The target was ribonuclease VapC from Alphaproteobacteria.

Target sequence: MTAVLDASAALAVIFGEPGEARVRRAMNAGAAMSTVNLAEVVARLARIGRSRDEIARVRESLMAGLAFIDVDESVAVEAGLAIVVTRDHGLSLGDRICLMLAKARGVPVLTADGGMAAVADGLGVTVELIR

Starting nanobody, numbered sequentially along the chain: DVQLQESGGGLVQAGGSLRLSCAASGSILSFFIVGWWRQAPGKEREFVARIIVNDIIILADSVKGRFTISIDSAENTLALQMNRLKPEDTAVYYCFAWLGADYWGQGTQVTVSS

Folding the sequences together gives this model.
């Protein structure tokens, strides 16, 4: 496993946005995403009108390069504690879970969100901006 | 290993049309992403069009309304119909597929004369 993706990174691959090639390299080597961030990807697809069947096919195909990791108690606790560092940077619970999963696995986060990069040092997590 | 073979490139006058085809050694319907990229001389390779899960079509802004992407499942080919071609569409066009690994064709030259 080479990296943890947030929703913005996965969506870049899906929609062909700037930075997708970097994310595909991580997925080609095996990447991970929390099921909370998967929910964010699914929500984005649903919001633009994609059907349940289309979303299921996208989710299933992403598994070729992306392991979906359930949030265990340890990651959940760390994501809760991370609020102390992240509160002034506008990061969601999903962002904190993404960061703490990556920290637990000793791998970087890939994201398009500069706010995640801003808290990287404070949380002891490597964050790599895809664009 | 999956092999992709483009055909249909050539020289065409501005305003004209051209149809590119890409044959795959494995089932084209098995890929998450199939699509087309292009590279003009001295420039980086850029996204043109893709089909995701055989259903969702995404086009680059520069080609919307002019290019159409489709799969011919009977022939097991990916097609790019290019209409109202402009000189700036001149490039090598690459077939691309992805399912946990990148697969690229060798490219086919499209030249649009003014």
């Amino acid at each position: 496993m080479t990296a943890v993706l947030d929703a913005s990174a996965a969506l870049a691959v899906i929609f062909g946005e700037p930075g997708e090639a970097r994310v595909r390299r991580a997925m080609n080597a095996g990447a991970a995403m929390s099921t909370v961030n998967l929910a964010e990807v699914v929500a984005r697809l649903a919001r633009i009108g994609r059907s349940r069947d289309e979303i299921a096919r996208v989710r299933e195909s992403l598994m070729a390069g992306l392991a979906f990791i359930d949030v265990d108690e340890s990651v959940a606790v760390e994501a809760g504690l991370a609020i102390v560092v992240t509160r002034d940077h506008g990061l969601s619970l999903g962002d904190r879970i993404c960061l703490m999963l990556a920290k637990a696995r000793g791998v970087p986060v890939l994201t398009a969100d500069g706010g995640m990069a801003a808290v990287a040092d404070g949380l002891g997590v490597t964050v790599e901006l895809i664009r | 290993d999956v092999q992709l073979q483009e055909s249909g490139g050539g020289l065409v006058q501005a305003g004209g049309s051209l149809r590119l085809s890409c044959a795959a050694s494995g089932s084209i319907l098995s890929f998450f992403i199939v699509g087309w990229w292009r590279q003009a001389p001295g420039k980086e390779r850029e996204f043109v069009a893709r089909i995701i899960v055989n259903d969702i079509i995404i086009l680059a802004d520069s080609v919307k309304g002019r290019f159409t992407i489709s799969i011919d499942s009977a022939e097991n080919t990916l097609a790019l119909q290019m209409n109202r071609l402009k000189p700036e569409d001149t490039a090598v066009y690459y077939c691309f597929a992805w399912l946990g690994a990148d697969y690229w064709g060798q490219g086919t030259q499209v030249t649009v004369s003014s």

Every structure and binding outcome described here came from computation, and none was measured.

The first trial, with the starting nanobody as the template, was I56E in CDR2. Predicted affinity for this variant declined sharply. I56 had rested against the target's R50, and with glutamate there, no reliable complex emerged. An acid beside an arginine might look attractive, but the site probably needed the isoleucine's nonpolar surface, and the target's nearby E54 may have repelled the new charge.

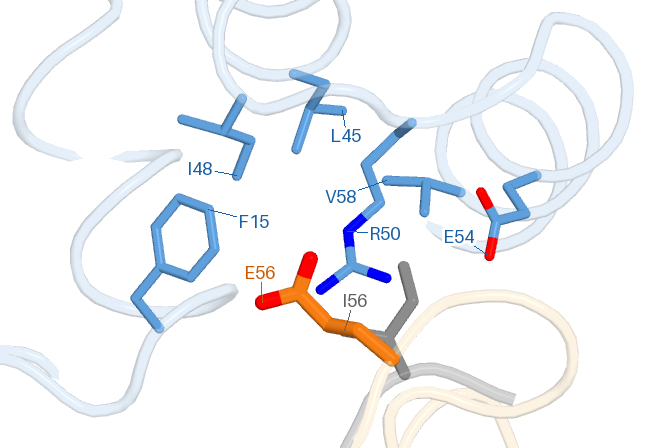
I56E placed in the template's pose near target F15, R50 and E54, with the old side chain gray, the new one orange and target residues blue. Only one of the repeated predictions is pictured each time, with dashes for its possible hydrogen bonds; a bond that most other predictions lack is treated as absent in the text.

The next trial paired R50F in CDR2 with D102M in CDR3, and was predicted to fall far behind the template. The binder's R50 had hydrogen-bonded to the backbone of target V13 and formed a salt bridge with E20, while D102 had paired with target R24 and hydrogen-bonded to N28. Neither nonpolar replacement could do that work. The binding mode became uncertain, and the loss could not be assigned to either substitution alone.

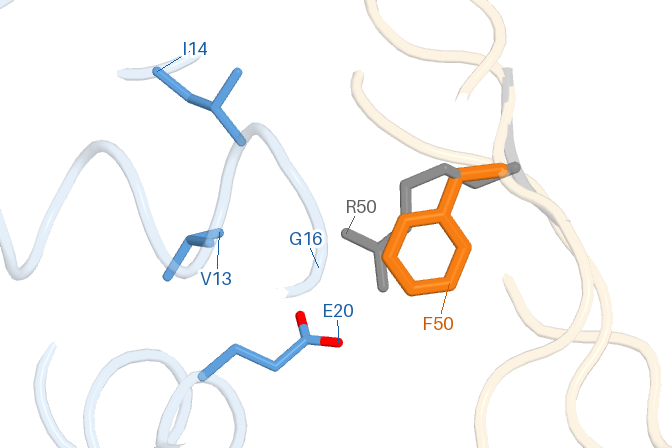
R50F placed in the template's pose near target V13, I14, G16 and E20.

With W98Y and A101N, both in CDR3, modelled binding remained comparable. W98 had lain against target R24 and M27 and hydrogen-bonded to N28, whereas the smaller tyrosine kept only the packing on R24. Position 101 grazed N28 before and after. Binder D102 also lost its bond to N28, and I33 picked up target V13. The bonds to N28 therefore looked dispensable, but the template was kept.

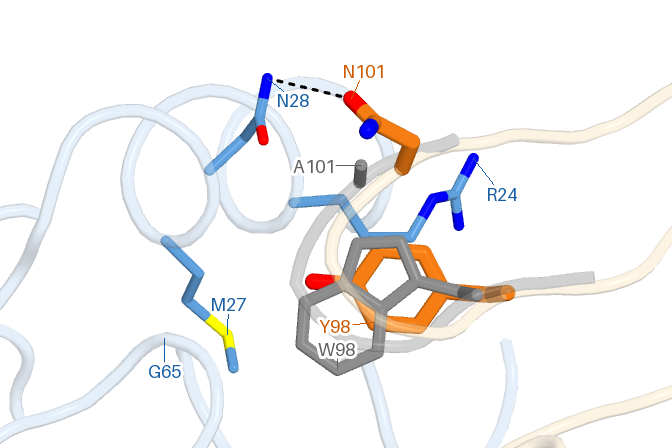
W98Y and A101N beside target R24, M27, N28 and G65.

Following F32N in CDR1 and D102K in CDR3, predicted affinity dropped steeply. F32 had covered V58, S61 and L62 on a target helix, and the variant could not be placed with confidence. Lysine put a positive charge where aspartate had paired with target R24, which might have been damaging enough, so this said little about position 32.

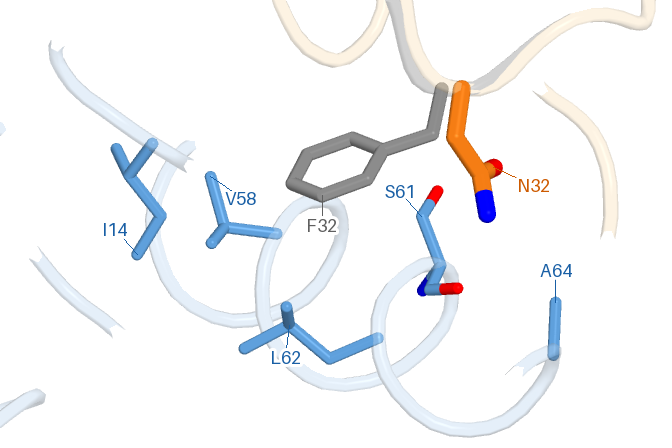
F32N placed in the template's pose near target V58, S61 and L62.

For R50N alone, the model indicated impaired binding. The binder's asparagine found a backbone hydrogen bond to target I14, replacing the arginine's bond to V13, but the salt bridge to E20 was gone. I took this to mean that the arginine's charge and reach mattered, beyond its ability to donate a hydrogen bond.

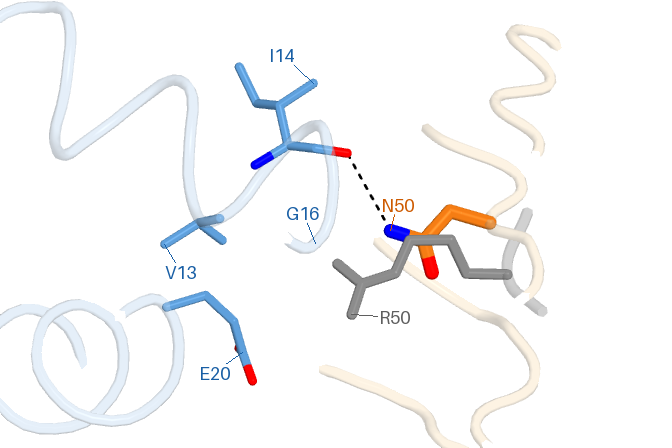
R50N beside target V13, I14, G16 and E20.

For the variant carrying D55G and I58F in CDR2, predicted affinity declined severely. D55 had formed a salt bridge with target R57, despite lying against the like-charged E54, and I58 had packed on target F15. No dependable pose remained. Glycine removed the charge and may have loosened the loop, while phenylalanine may have crowded F15, but the two effects were not separable.

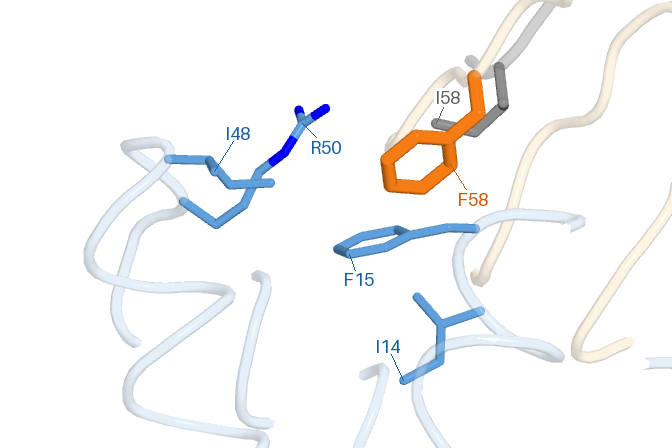
I58F beside target I14, F15, I48 and R50.

A101S in CDR3 was expected to come out behind the template. Serine, like alanine, only brushed target N28, and the one other difference was that binder D55 no longer packed on target E54. The contacts offered no convincing explanation.

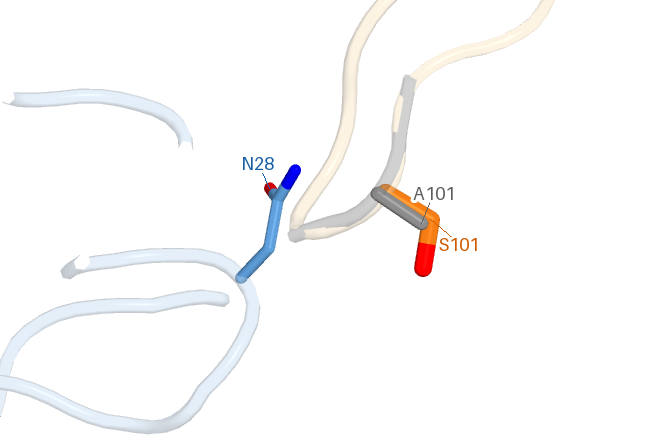
A101S beside target N28.

After W98T and G100H in CDR3, modelled binding deteriorated greatly. The tryptophan had spanned target R24, M27 and N28, and G100 had lightly touched N28 and A64. The variant had no credible docking arrangement. Since tyrosine had been tolerated at 98, I suspected that threonine was too small to replace a ring against R24, though the histidine could also have been responsible.

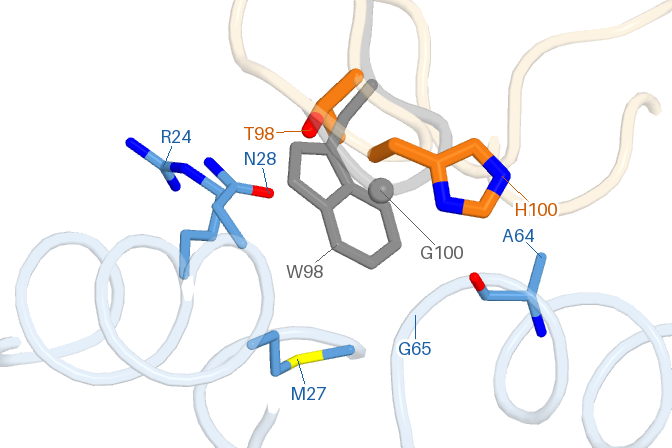
W98T and G100H near target R24, M27, N28, A64 and G65.

Following D102T on its own, predicted affinity fell far below the template's. The complex could no longer be modelled confidently, and this time the cause was isolated. Threonine can hydrogen-bond but cannot replace the aspartate's salt bridge to target R24. Because the bond to N28 had been lost earlier without evident cost, the charge pair was probably what counted.

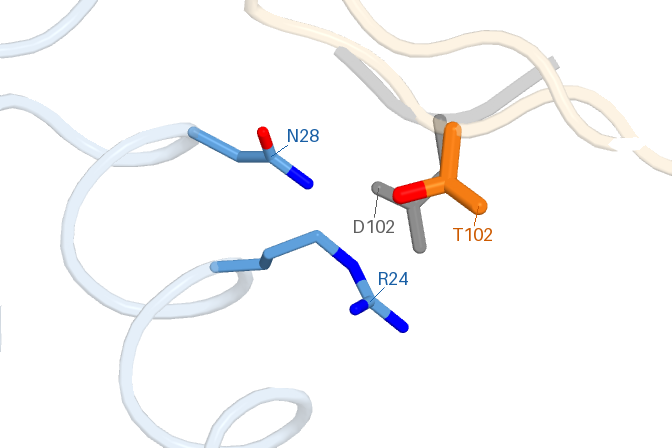
D102T near target R24 and N28.

For V53M in CDR2 with D102G in CDR3, the model indicated badly impaired binding. V53 had nestled against target R57 and V58, and the variant gave no trustworthy pose. The longer methionine may have fitted poorly, but removing the aspartate opposite R24 could have accounted for the whole result.

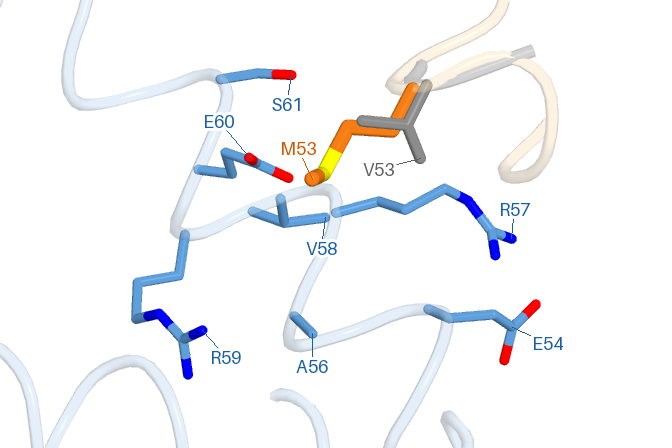
V53M placed in the template's pose near target E54, R57, V58 and S61.

For the I52W variant in CDR2, predicted affinity declined heavily. I52 had packed on target I14, and with tryptophan the binder found no well-defined position. Both side chains are hydrophobic, so the likely problem was fitting a large, rigid ring into a space suited to isoleucine.

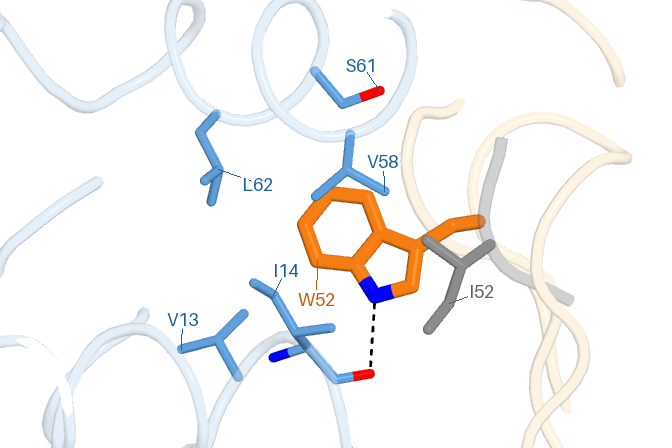
I52W near target V13, I14, V58, S61 and L62.

I52W was then combined with F96M in CDR3, and was expected to finish far behind the template. The pose was again unresolved. F96 had packed on target R24, where an aromatic face suits the flat guanidinium group. Methionine did not rescue the tryptophan, and any cost of its own was masked.

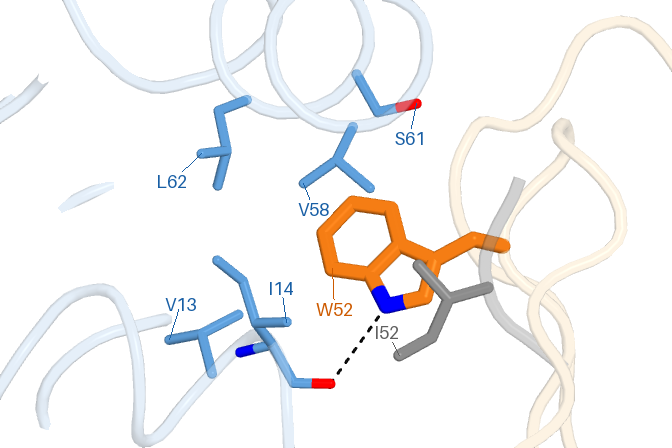
I52W, from the variant also carrying F96M, near target I14, V58 and L62.

After V53S in CDR2, modelled binding deteriorated. Serine gave up the valine's packing on target R57 and V58 for a hydrogen bond to S61. Binder D55 also stopped packing on E54, and D102 lost its bond to N28. The new polar contact apparently did not repay the lost nonpolar fit against the helix.

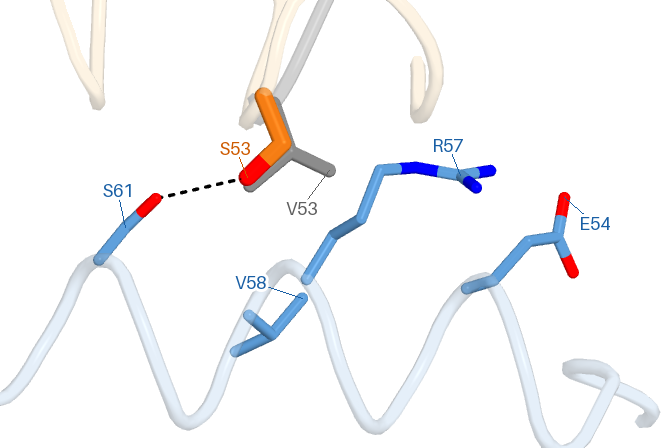
V53S beside target E54, R57, V58 and S61.

Following L99S in CDR3, predicted affinity increased. Leucine had packed on target A64, which serine scarcely reached. Binder F32 and W98 now met A64 instead, while F32 left target V58 and L62, and V53 left V58. The smaller residue may have let the loops settle differently, though this exchange of contacts did not clearly explain the gain. The variant became the template.

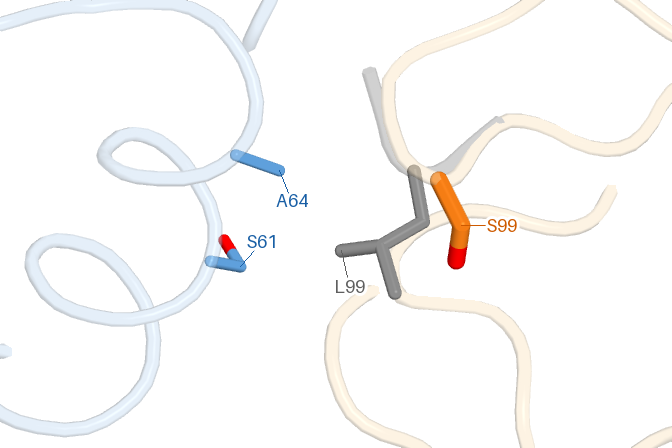
L99S beside target S61 and A64.

For N54K in CDR2 with G100R in CDR3, the model indicated improved binding. N54 had made no steady contact, and lysine only grazed target R57. Arginine at 100 packed on target A64, which glycine had merely brushed. Binder F32 and W98 left A64, F32 returned to V58 and L62, I33 gained V13, and D102 lost its bond to N28. The arginine's extra packing was a plausible contributor, but neither substitution was tested alone. Both were carried forward.

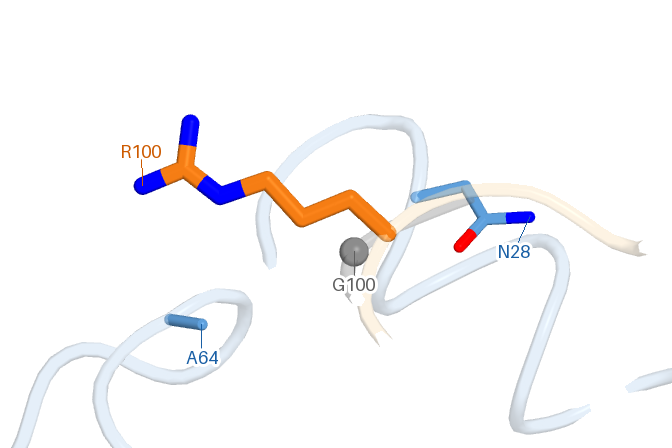
G100R beside target N28 and A64.

For the F32D variant in CDR1, predicted affinity improved. Aspartate gave up the ring's contact with target V58, but still packed on S61 and L62 and added a hydrogen bond to S61. Binder I33 and I52 moved onto L62 from V13 and I14, and R100 hydrogen-bonded to the backbone of S61. Removing the ring seemed to let neighbouring side chains close around L62, and it suggested that D102K had been the main trouble in the earlier F32N variant. F32D joined the template.

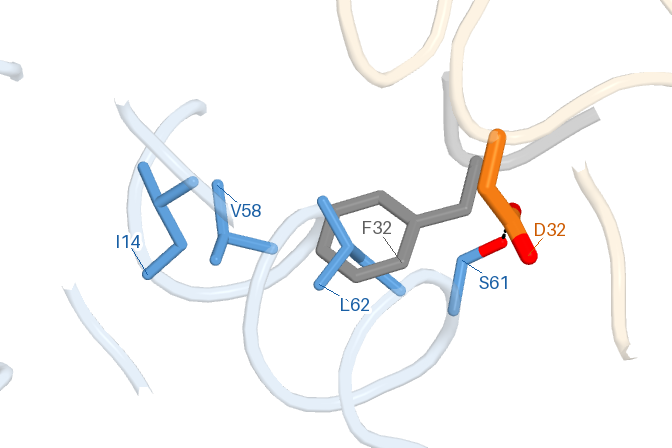
F32D beside target I14, V58, S61 and L62.

I56T in CDR2 with D102N in CDR3 was predicted to land far behind this template. I56 had been packing on target R50 and E54, and D102 had still been paired with R24. No convincing complex formed in the model. Threonine reduced the nonpolar surface, and asparagine kept the aspartate's shape without its charge. Both fitted earlier losses at these positions, though their shares were unknown.

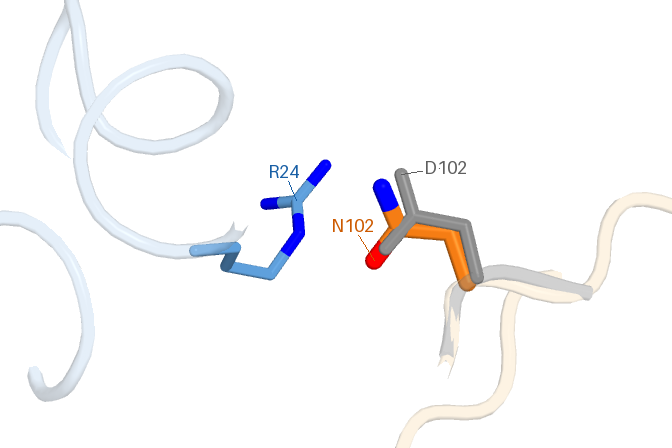
D102N placed in the template's pose near target R24.

After V53E in CDR2, modelled binding deteriorated markedly. Glutamate kept the backbone hydrogen bond and packing that valine had with target R57, but traded V58 for packing and a hydrogen bond on S61. It formed no salt bridge with R57, and binder D32 and R100 both lost their bonds to S61. As with serine, a polar side chain had turned toward S61 at the expense of V58, and here it probably displaced better partners.

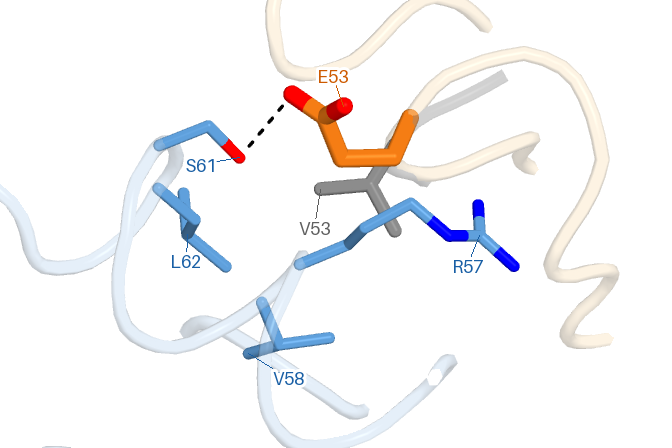
V53E beside target R57, V58, S61 and L62.

The best design overall carried F32D, N54K, L99S and G100R, and was predicted to bind far better than the starting nanobody, with a confidently modelled interface.

Final sequence: DVQLQESGGGLVQAGGSLRLSCAASGSILSFDIVGWWRQAPGKEREFVARIIVKDIIILADSVKGRFTISIDSAENTLALQMNRLKPEDTAVYYCFAWSRADYWGQGTQVTVSS

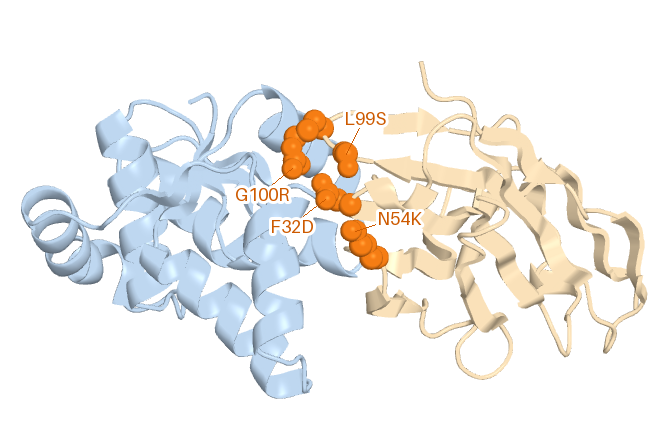
The final complex, with the target pale blue, the binder pale orange and the side chains that differ from the start shown as orange spheres.

Taken together, the predictions favored a binder that met the target's charges with aspartate at 102 for R24 and arginine at 50 for E20 and the V13 backbone. Aspartate at 55 also paired with R57, though it was never varied alone. They favored compact, branched hydrophobic residues in CDR2: I52 on target L62, V53 on R57 and V58, I56 on R50 and E54 and, less certainly, I58 on F15. Aromatic rings at 96 and 98 covered R24 in the best design, while framework W37 and F47, left untested, lay on E20 and G16.

The predicted gains came mainly around target S61, L62 and A64, with a short hydrogen-bonding aspartate at 32, a small serine at 99 and, alongside K54, an arginine at 100 that reached the target backbone. The predictions argued against removing the charge at 50 or 102, putting tryptophan at 52, making 53 or 56 polar, or placing serine at 101.